# Side-chain changes in a nanobody designed against a YdhG-like protein

The starting design is a 115-residue nanobody (VHH) that sits on a mostly helical patch of a YdhG-like domain-containing protein from Alphaproteobacteria.

Target sequence: MGKSQTVEEFLSALSHRRIDDIRALRRILLGVDPGVSERIKWNAPSFCWAGDDRITMRLHPGDRLELILHRGVKTKDASTFRFVDPTGRIEWAAPDRGVVRINDPEADIEELVALAKAWFAATA

Starting nanobody sequence: EVQLVESGGGLVQAGESLRLSCAASGSLSNAILVGWYRQPPGKQREGVAAIILNGSITYAESVKGRFAISKANAKNTVYLQMNSLRPEDTAVYYCKVMTVRDSYWGQGTQVTVSS

Here is the predicted structure of the unmutated complex.
């Protein structure tokens, strides 16, 4: 019987130059609300709210560290979806799918908490 | 390093109230989350209430309107006021402090709500 890998098991086995930043970012996202949960999705840590994945890390290729803001695996109607980006840092791929590049999560704690809280609320 | 000690648990009847306290051995100023989690019998630990970095407070849906979290910074203490308790609130309650570097948990305090 195969079992899902935990985020901690994944990170312990991960070879990535920015592992300390990844672990800090993980704690920041979990710290947004005690109801945030985590799992591995698309070979990366993913943070779930309201029953589905909403923020997923992108760690490859190389030393990439980004957050993918999304509304889960299935495509949803985005024609009326509106989100006011509190940071100005989101690079939009679609009206409800964006990318945030992470340079220094410790320096950006307040901004990242505000962004994640707003995204979870908008996509609940 | 921060040590956390919970107190205030016990056995109560449905509809009654309890107040939990969590005394921290050090400053909570660097915390990104200060909060309460609980583990019901035979179930996974779940979030209950938290104060996050900007002072915002969040609650699990199952406790909104009944529970209130607060902190006293001068005392390095976090409180959970639990009103209108139900048998479903029976659990070991844990205090948690999370920084970007680490997470600290208390040992837990048992809350049992009888019908």
């Amino acid at each position: 019987m195969g079992k899902s890998q935990t985020v901690e098991e994944f990170l312990s086995a991960l070879s990535h130059r920015r592992i300390d930043d990844i672990r800090a970012l993980r704690r920041i996202l979990l710290g947004v609300d005690p109801g945030v949960s985590e799992r591995i999705k698309w070979n990366a840590p993913s943070f779930c709210w309201a029953g589905d994945d909403r923020i997923t890390m992108r760690l490859h290729p190389g030393d990439r560290l980004e957050l993918i803001l999304h509304r889960g695996v299935k495509t949803k109607d985005a024609s009326t979806f509106r989100f006011v980006d509190p940071t100005g840092r989101i690079e939009w791929a679609a009206p409800d799918r964006g990318v945030v590049r992470i340079n220094d999560p410790e320096a950006d704690i307040e901004e990242l908490v505000a962004l994640a809280k707003a995204w979870f609320a908008a996509t609940a | 390093e921060v040590q956390l000690v919970e107190s205030g648990g016990g056995l109560v009847q449905a509809g009654e109230s309890l107040r939990l306290s969590c005394a921290a051995s050090g400053s909570l100023s660097n915390a990104i989350l200060v909060g309460w989690y609980r583990q019901p019998p035979g179930k996974q630990r779940e979030g209950v209430a938290a104060i996050i970095l900007n002072g915002s407070i969040t609650y699990a849906e199952s406790v909104k309107g009944r529970f209130a979290i607060s902190k006293a910074n001068a005392k390095n203490t976090v409180y959970l006021q639990m009103n209108s308790l139900r048998p479903e609130d029976t659990a070991v309650y844990y205090c948690k402090v999370m920084t970007v570097r680490d997470s600290y948990w208390g040992q837990g305090t048992q809350v049992t709500v009888s019908s």

Numbering runs sequentially along each chain and follows no antibody scheme. In the nanobody's CDR1, I32 lies against target R27 and I28, and L33 against target G31. In CDR2, I52 meets target V32 and K117, L53 meets target I109 and E110, and T58 hydrogen-bonds to target D33. Binder A50, T58 and framework Y37 gather around the target's loop residue P34. In CDR3, M98 contacts target R27 and L30, while V100 sits among target A24, I28, E106 and I109 and makes a backbone hydrogen bond to R27.

All structures and effects described here are computed predictions, untested by experiment. Each step modifies the best design so far and is compared with it.

## 1. L53N

If we introduce L53N, we see looser predicted binding. The CDR2 leucine rests against target I109 and E110, whereas the asparagine variant cannot be placed reliably. A small polar amide is probably a poor partner for the hydrophobic I109. The change is dropped.

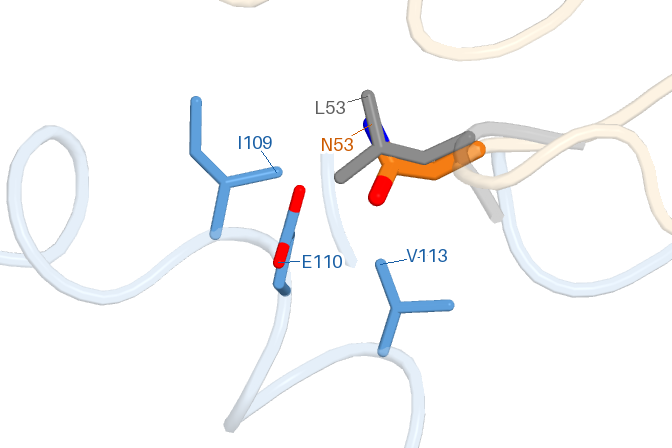
L53N beside target I109, E110 and V113, with the old side chain in gray, the new one in orange and target residues in blue. In every panel, a dashed line is a polar contact in that particular model; the description keeps to bonds found in a majority of the models.

## 2. L53R

Relative to the best design so far, L53R is predicted to favor complex formation. Arginine preserves the leucine's contacts with target I109 and E110 and adds a salt bridge to E110. Its aliphatic stem can apparently stand in for leucine while its charged tip pairs with the glutamate. L53R is carried forward.

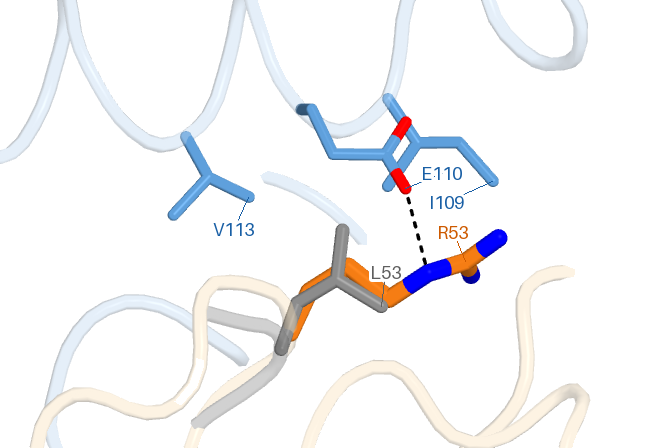
L53R beside target I109, E110 and V113.

## 3. I32L/M98I

The computed effect of I32L/M98I on binding is a large improvement. In the preceding design, binder I32 touches target R27, I28 and G31; leucine keeps R27 and I28 and exchanges G31 for I109. In CDR3, I98 contacts target R27 and L30, as methionine does.

Leucine may fit better between the two target isoleucines, and the less flexible I98 may lose less freedom on binding, but the contributions cannot be separated. Both changes are kept.

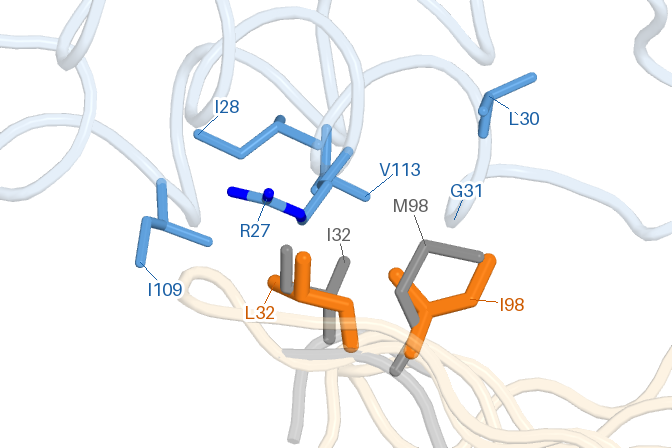
I32L/M98I among target R27, I28, L30, G31, I109 and V113.

## 4. I98Y/T99L

For I98Y/T99L, the model expects binding to fall sharply. Tyrosine at CDR3 position 98 retains target L30 but trades R27 for G31, while position 99 only grazes R27 as either threonine or leucine. The bulky ring may fit poorly where isoleucine lies along the arginine, although T99L could also contribute. Neither change is kept.

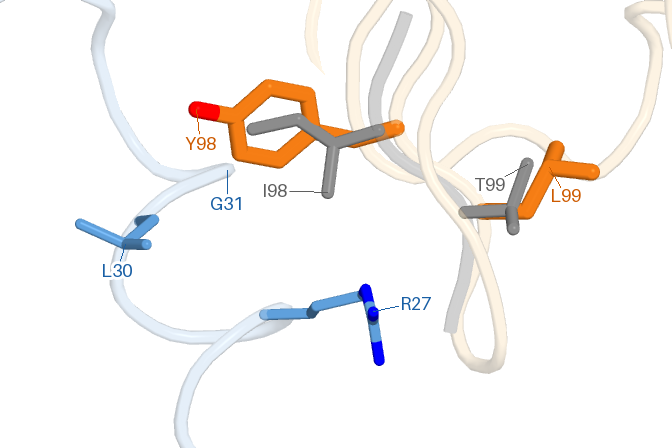
I98Y/T99L beside target R27, L30 and G31.

## 5. T58L

Introducing T58L gives much looser predicted binding. The CDR2 threonine sits against target D33, and with leucine no dependable binding arrangement emerges. A small hydroxyl-bearing side chain plausibly suits this acidic loop residue better than a larger hydrocarbon does. T58 stays.

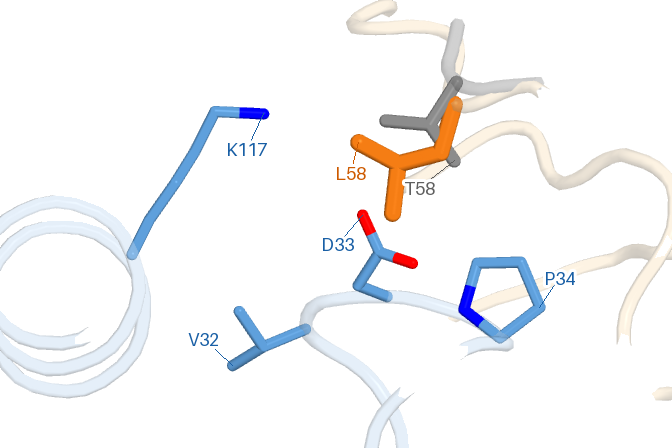
T58L laid onto the earlier design's pose, near target V32, D33, P34 and K117.

## 6. L33R/D102Q

Compared with the best design so far, L33R/D102Q is predicted to strongly disfavor complex formation. Binder L33 covers target G31, D33 and P34, while binder D102 only brushes R27. The variant's position on the target is uncertain. Arginine may be too long and polar for the glycine and proline surface, despite the nearby aspartate, but a role for D102Q is not excluded. Both changes are discarded.

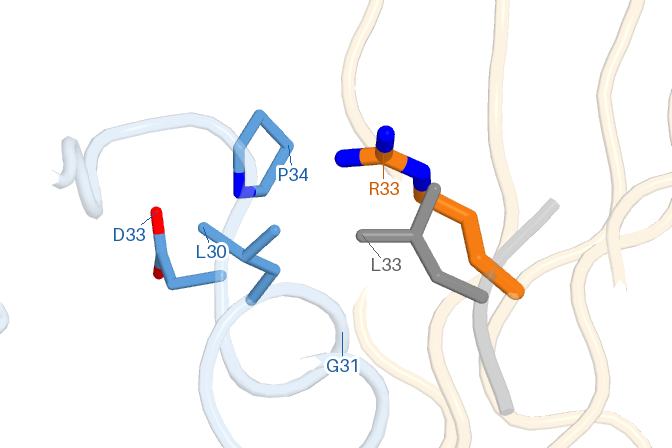
L33R near target L30, G31, D33 and P34.

## 7. R101K

The modelled effect of R101K on binding is about neutral. At this CDR3 position, arginine and lysine each make a backbone hydrogen bond to target R27 and a salt bridge with E106. Either long, positive side chain therefore seems to serve. With no clear gain, R101 remains.

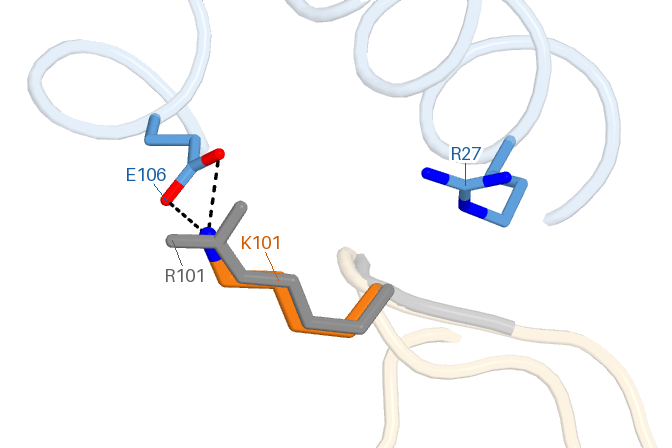
R101K with target R27 and E106.

## 8. L33I

With L33I, binding is expected to fall steeply. Isoleucine keeps the CDR1 contact with target G31 but loses D33 and P34. Contacts also disappear elsewhere: binder L32 with target R27, binder I52 with target V32, and binder V100 with target A24.

The two side chains are isomers, so the result points to shape. Branching next to the backbone may shift how the whole nanobody is seated. L33 is retained.

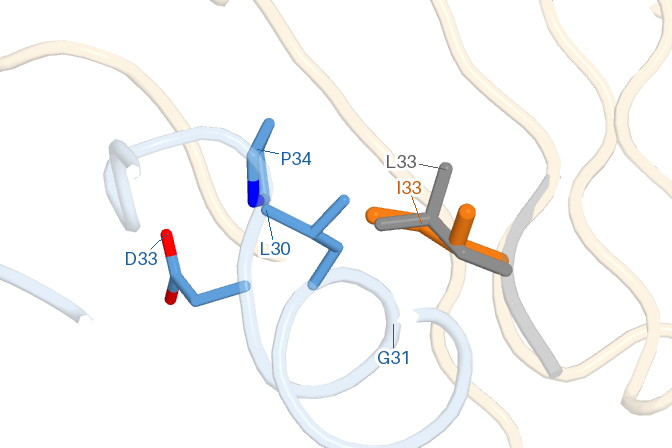
L33I near target L30, G31, D33 and P34.

## 9. R101L

If we introduce R101L, predicted binding loosens. The backbone hydrogen bond to target R27 survives, but leucine cannot form the salt bridge with E106. Given that lysine is tolerated, the missing positive charge is the likely cause. The change is not adopted.

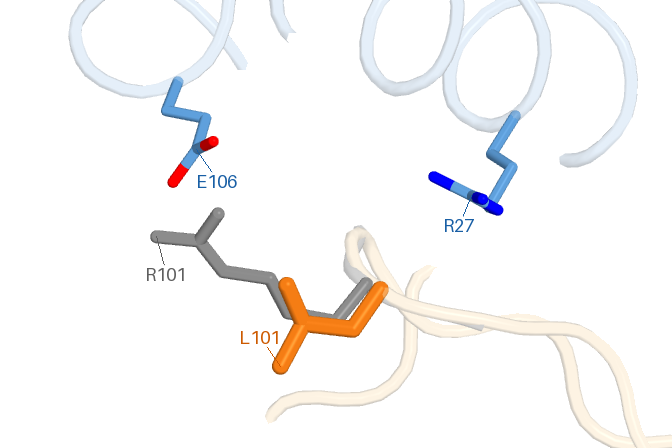
R101L with target R27 and E106.

## 10. I52T

Relative to the best design so far, I52T leaves predicted complex formation essentially unaffected. The CDR2 isoleucine lies against target V32 and K117, whereas the smaller threonine only skims G31, V32, D33 and K117. Close hydrophobic contact here thus appears to contribute little. The design keeps I52.

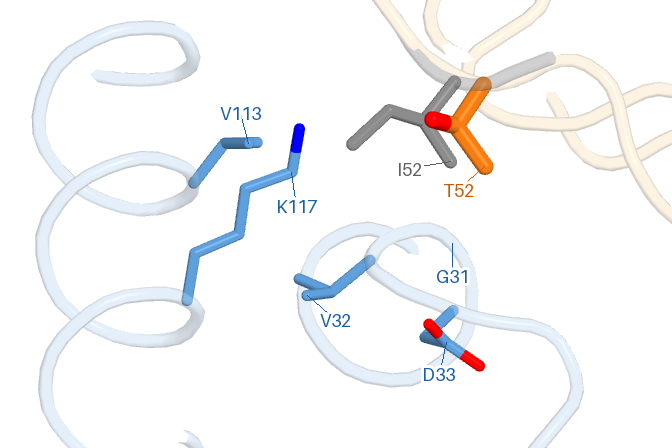
I52T among target G31, V32, D33, V113 and K117.

## 11. L32G/D102S

The predicted effect of L32G/D102S on binding is a large reduction. Glycine removes the CDR1 side chain that spans target R27, I28 and I109, and serine replaces an aspartate in marginal contact with R27. No well-defined complex results. Lost hydrophobic contact and a more flexible loop are plausible causes, though neither change is tested alone. Both are dropped.

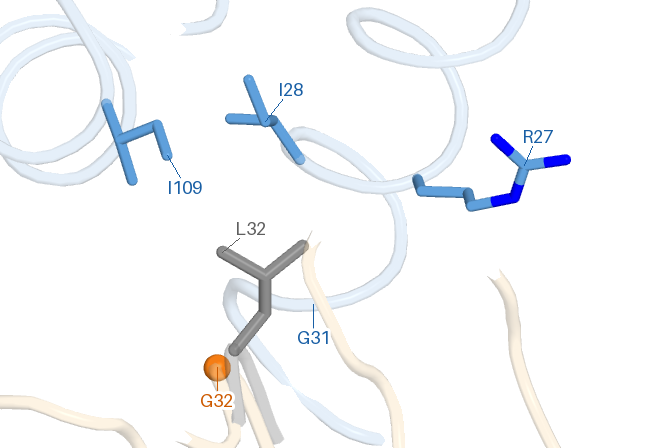
L32G laid onto the earlier design's pose, near target R27, I28, G31 and I109.

## 12. R101W

For R101W, the model expects binding to fall. Like leucine, tryptophan maintains the backbone hydrogen bond to target R27 and gives up the salt bridge with E106. A large aromatic surface seems to be no substitute for the charge, and R101 stays.

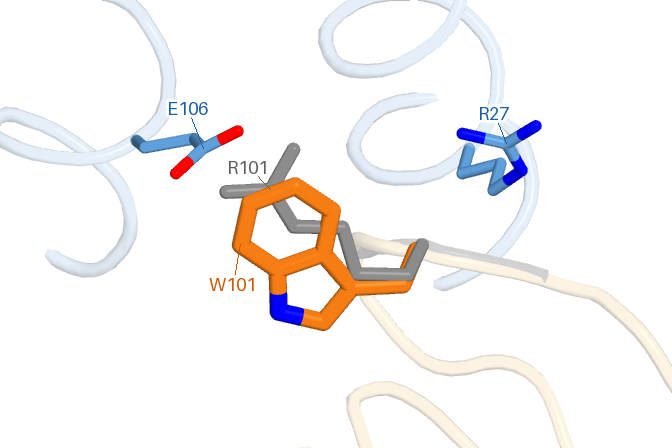
R101W with target R27 and E106.

## 13. I52W

Introducing I52W makes predicted binding far looser. Isoleucine fits beside target V32 and K117, but the tryptophan variant has no reliable placement. Since the smaller threonine is tolerated, the likely problem is a lack of room for the indole ring. The change is discarded.

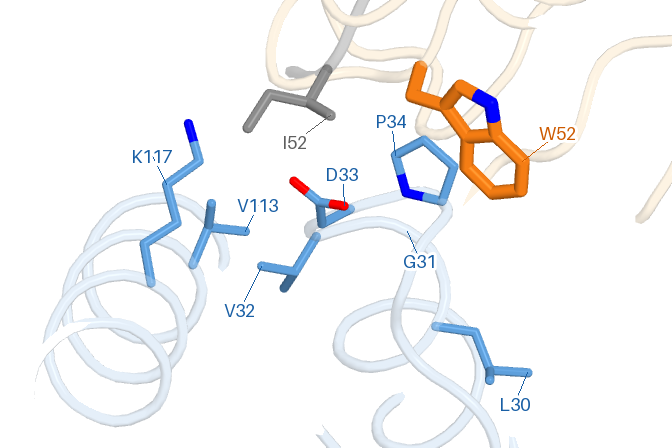
I52W among target L30, G31, V32, D33, P34, V113 and K117.

## 14. I52V/I98P

Against the best design so far, I52V/I98P is computed to strongly disfavor complex formation. Beforehand, binder I52 contacts target V32 and K117, and binder I98 contacts R27 and L30; afterwards, the interface is too uncertain to describe. Proline restricts the backbone and could distort CDR3, whereas valine only trims a position that accepts threonine. This remains an inference, because the changes come together. Neither is kept.

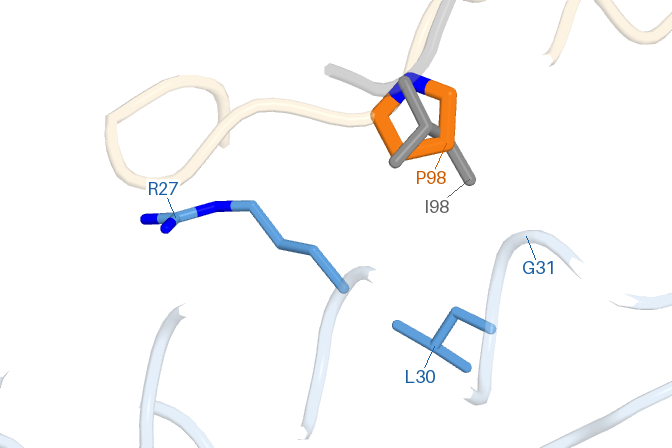
I98P laid onto the earlier design's pose, near target R27, L30 and G31.

## 15. V100Q

The computed effect of V100Q is a large loss of binding. The CDR3 valine nestles against target A24, E106 and I109, with its backbone hydrogen-bonded to R27. With glutamine, the nanobody has no clear seat on the target. A polar amide is probably costly to bury beside alanine and isoleucine. The change is dropped.

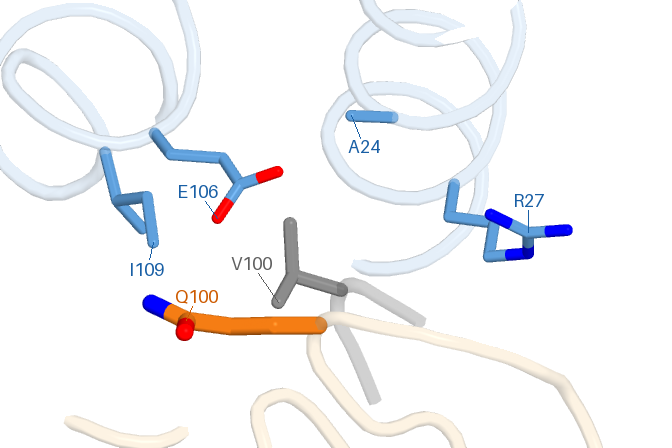
V100Q laid onto the earlier design's pose, near target A24, R27, E106 and I109.

## 16. V100I

For V100I, the model expects binding to rise. Isoleucine preserves the contacts with target A24, E106 and I109 and the backbone hydrogen bond to R27. It also reaches I28, which valine does not in the preceding design. The extra carbon seems to fill available space while keeping the side chain branched and nonpolar. V100I is carried forward.

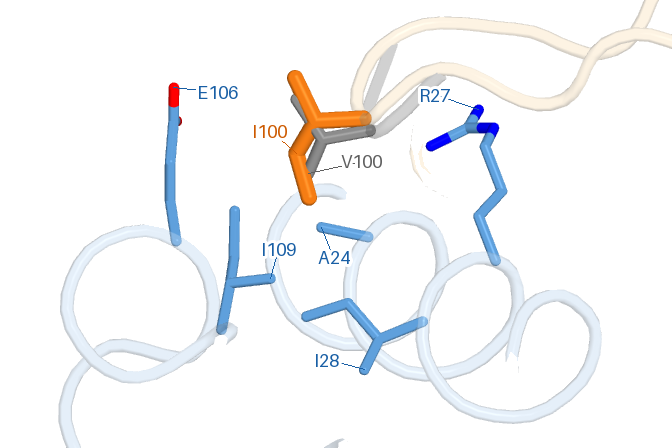
V100I among target A24, R27, I28, E106 and I109.

## 17. L33G/T99R

If we introduce L33G/T99R, we see much looser predicted binding. In the best design so far, binder L33 rests on target G31 and P34, and binder T99 lightly touches R27. The variant cannot be positioned with confidence. Glycine may leave a gap over the target loop, and the new arginine may be repelled by R27; either could contribute. Both changes are discarded.

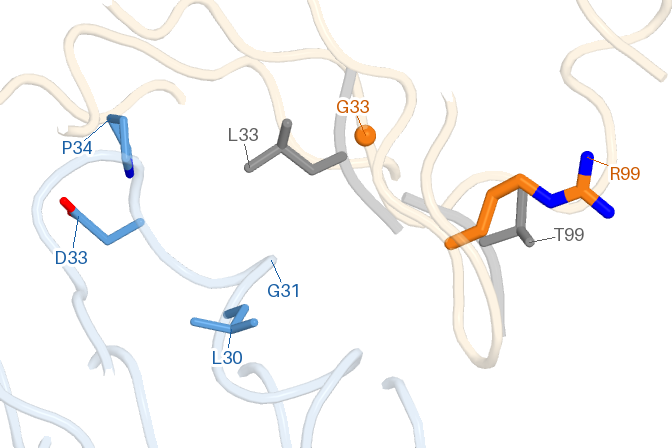
L33G/T99R with target L30, G31, D33 and P34.

## The final design and what the target favors

The best design overall carries I32L/L53R/M98I/V100I. It is predicted to bind far better than the starting nanobody, and its interface is modelled with confidence.

Final nanobody sequence: EVQLVESGGGLVQAGESLRLSCAASGSLSNALLVGWYRQPPGKQREGVAAIIRNGSITYAESVKGRFAISKANAKNTVYLQMNSLRPEDTAVYYCKVITIRDSYWGQGTQVTVSS

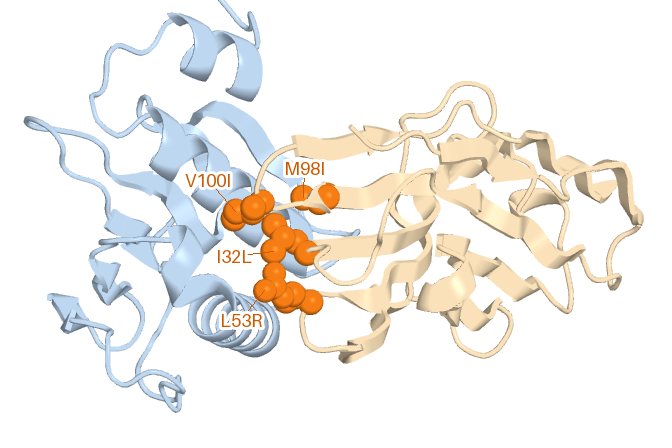
The final complex, with the target in pale blue, the nanobody in pale orange and the side chains that differ from the start as orange spheres.

The predictions favor a core of medium-sized aliphatic side chains. Binder L32 and I100 share target I28 and I109, binder I98 lies along target R27 and L30, and binder L33 covers target G31 and P34, with Y37 and A50 also meeting that proline. Shape matters as well as hydrophobicity: leucine is strongly preferred to isoleucine at position 33, and isoleucine is preferred to valine at 100.

Around this core, the predictions favor positive charges facing the target's glutamates, with arginine at binder position 53 for E110 and arginine or lysine at 101 for E106. The backbone at 100 and 101 hydrogen-bonds to target R27. Threonine suits position 58 beside target D33, and position 52 accepts either isoleucine or threonine.

The predictions argue against polar amides at binder positions 53 and 100, uncharged hydrophobic residues at 101, tryptophan at 52 and leucine at 58. Glycine at 32 or 33, arginine at 33, and tyrosine or proline at 98 also look unfavorable, although that evidence comes only from paired changes.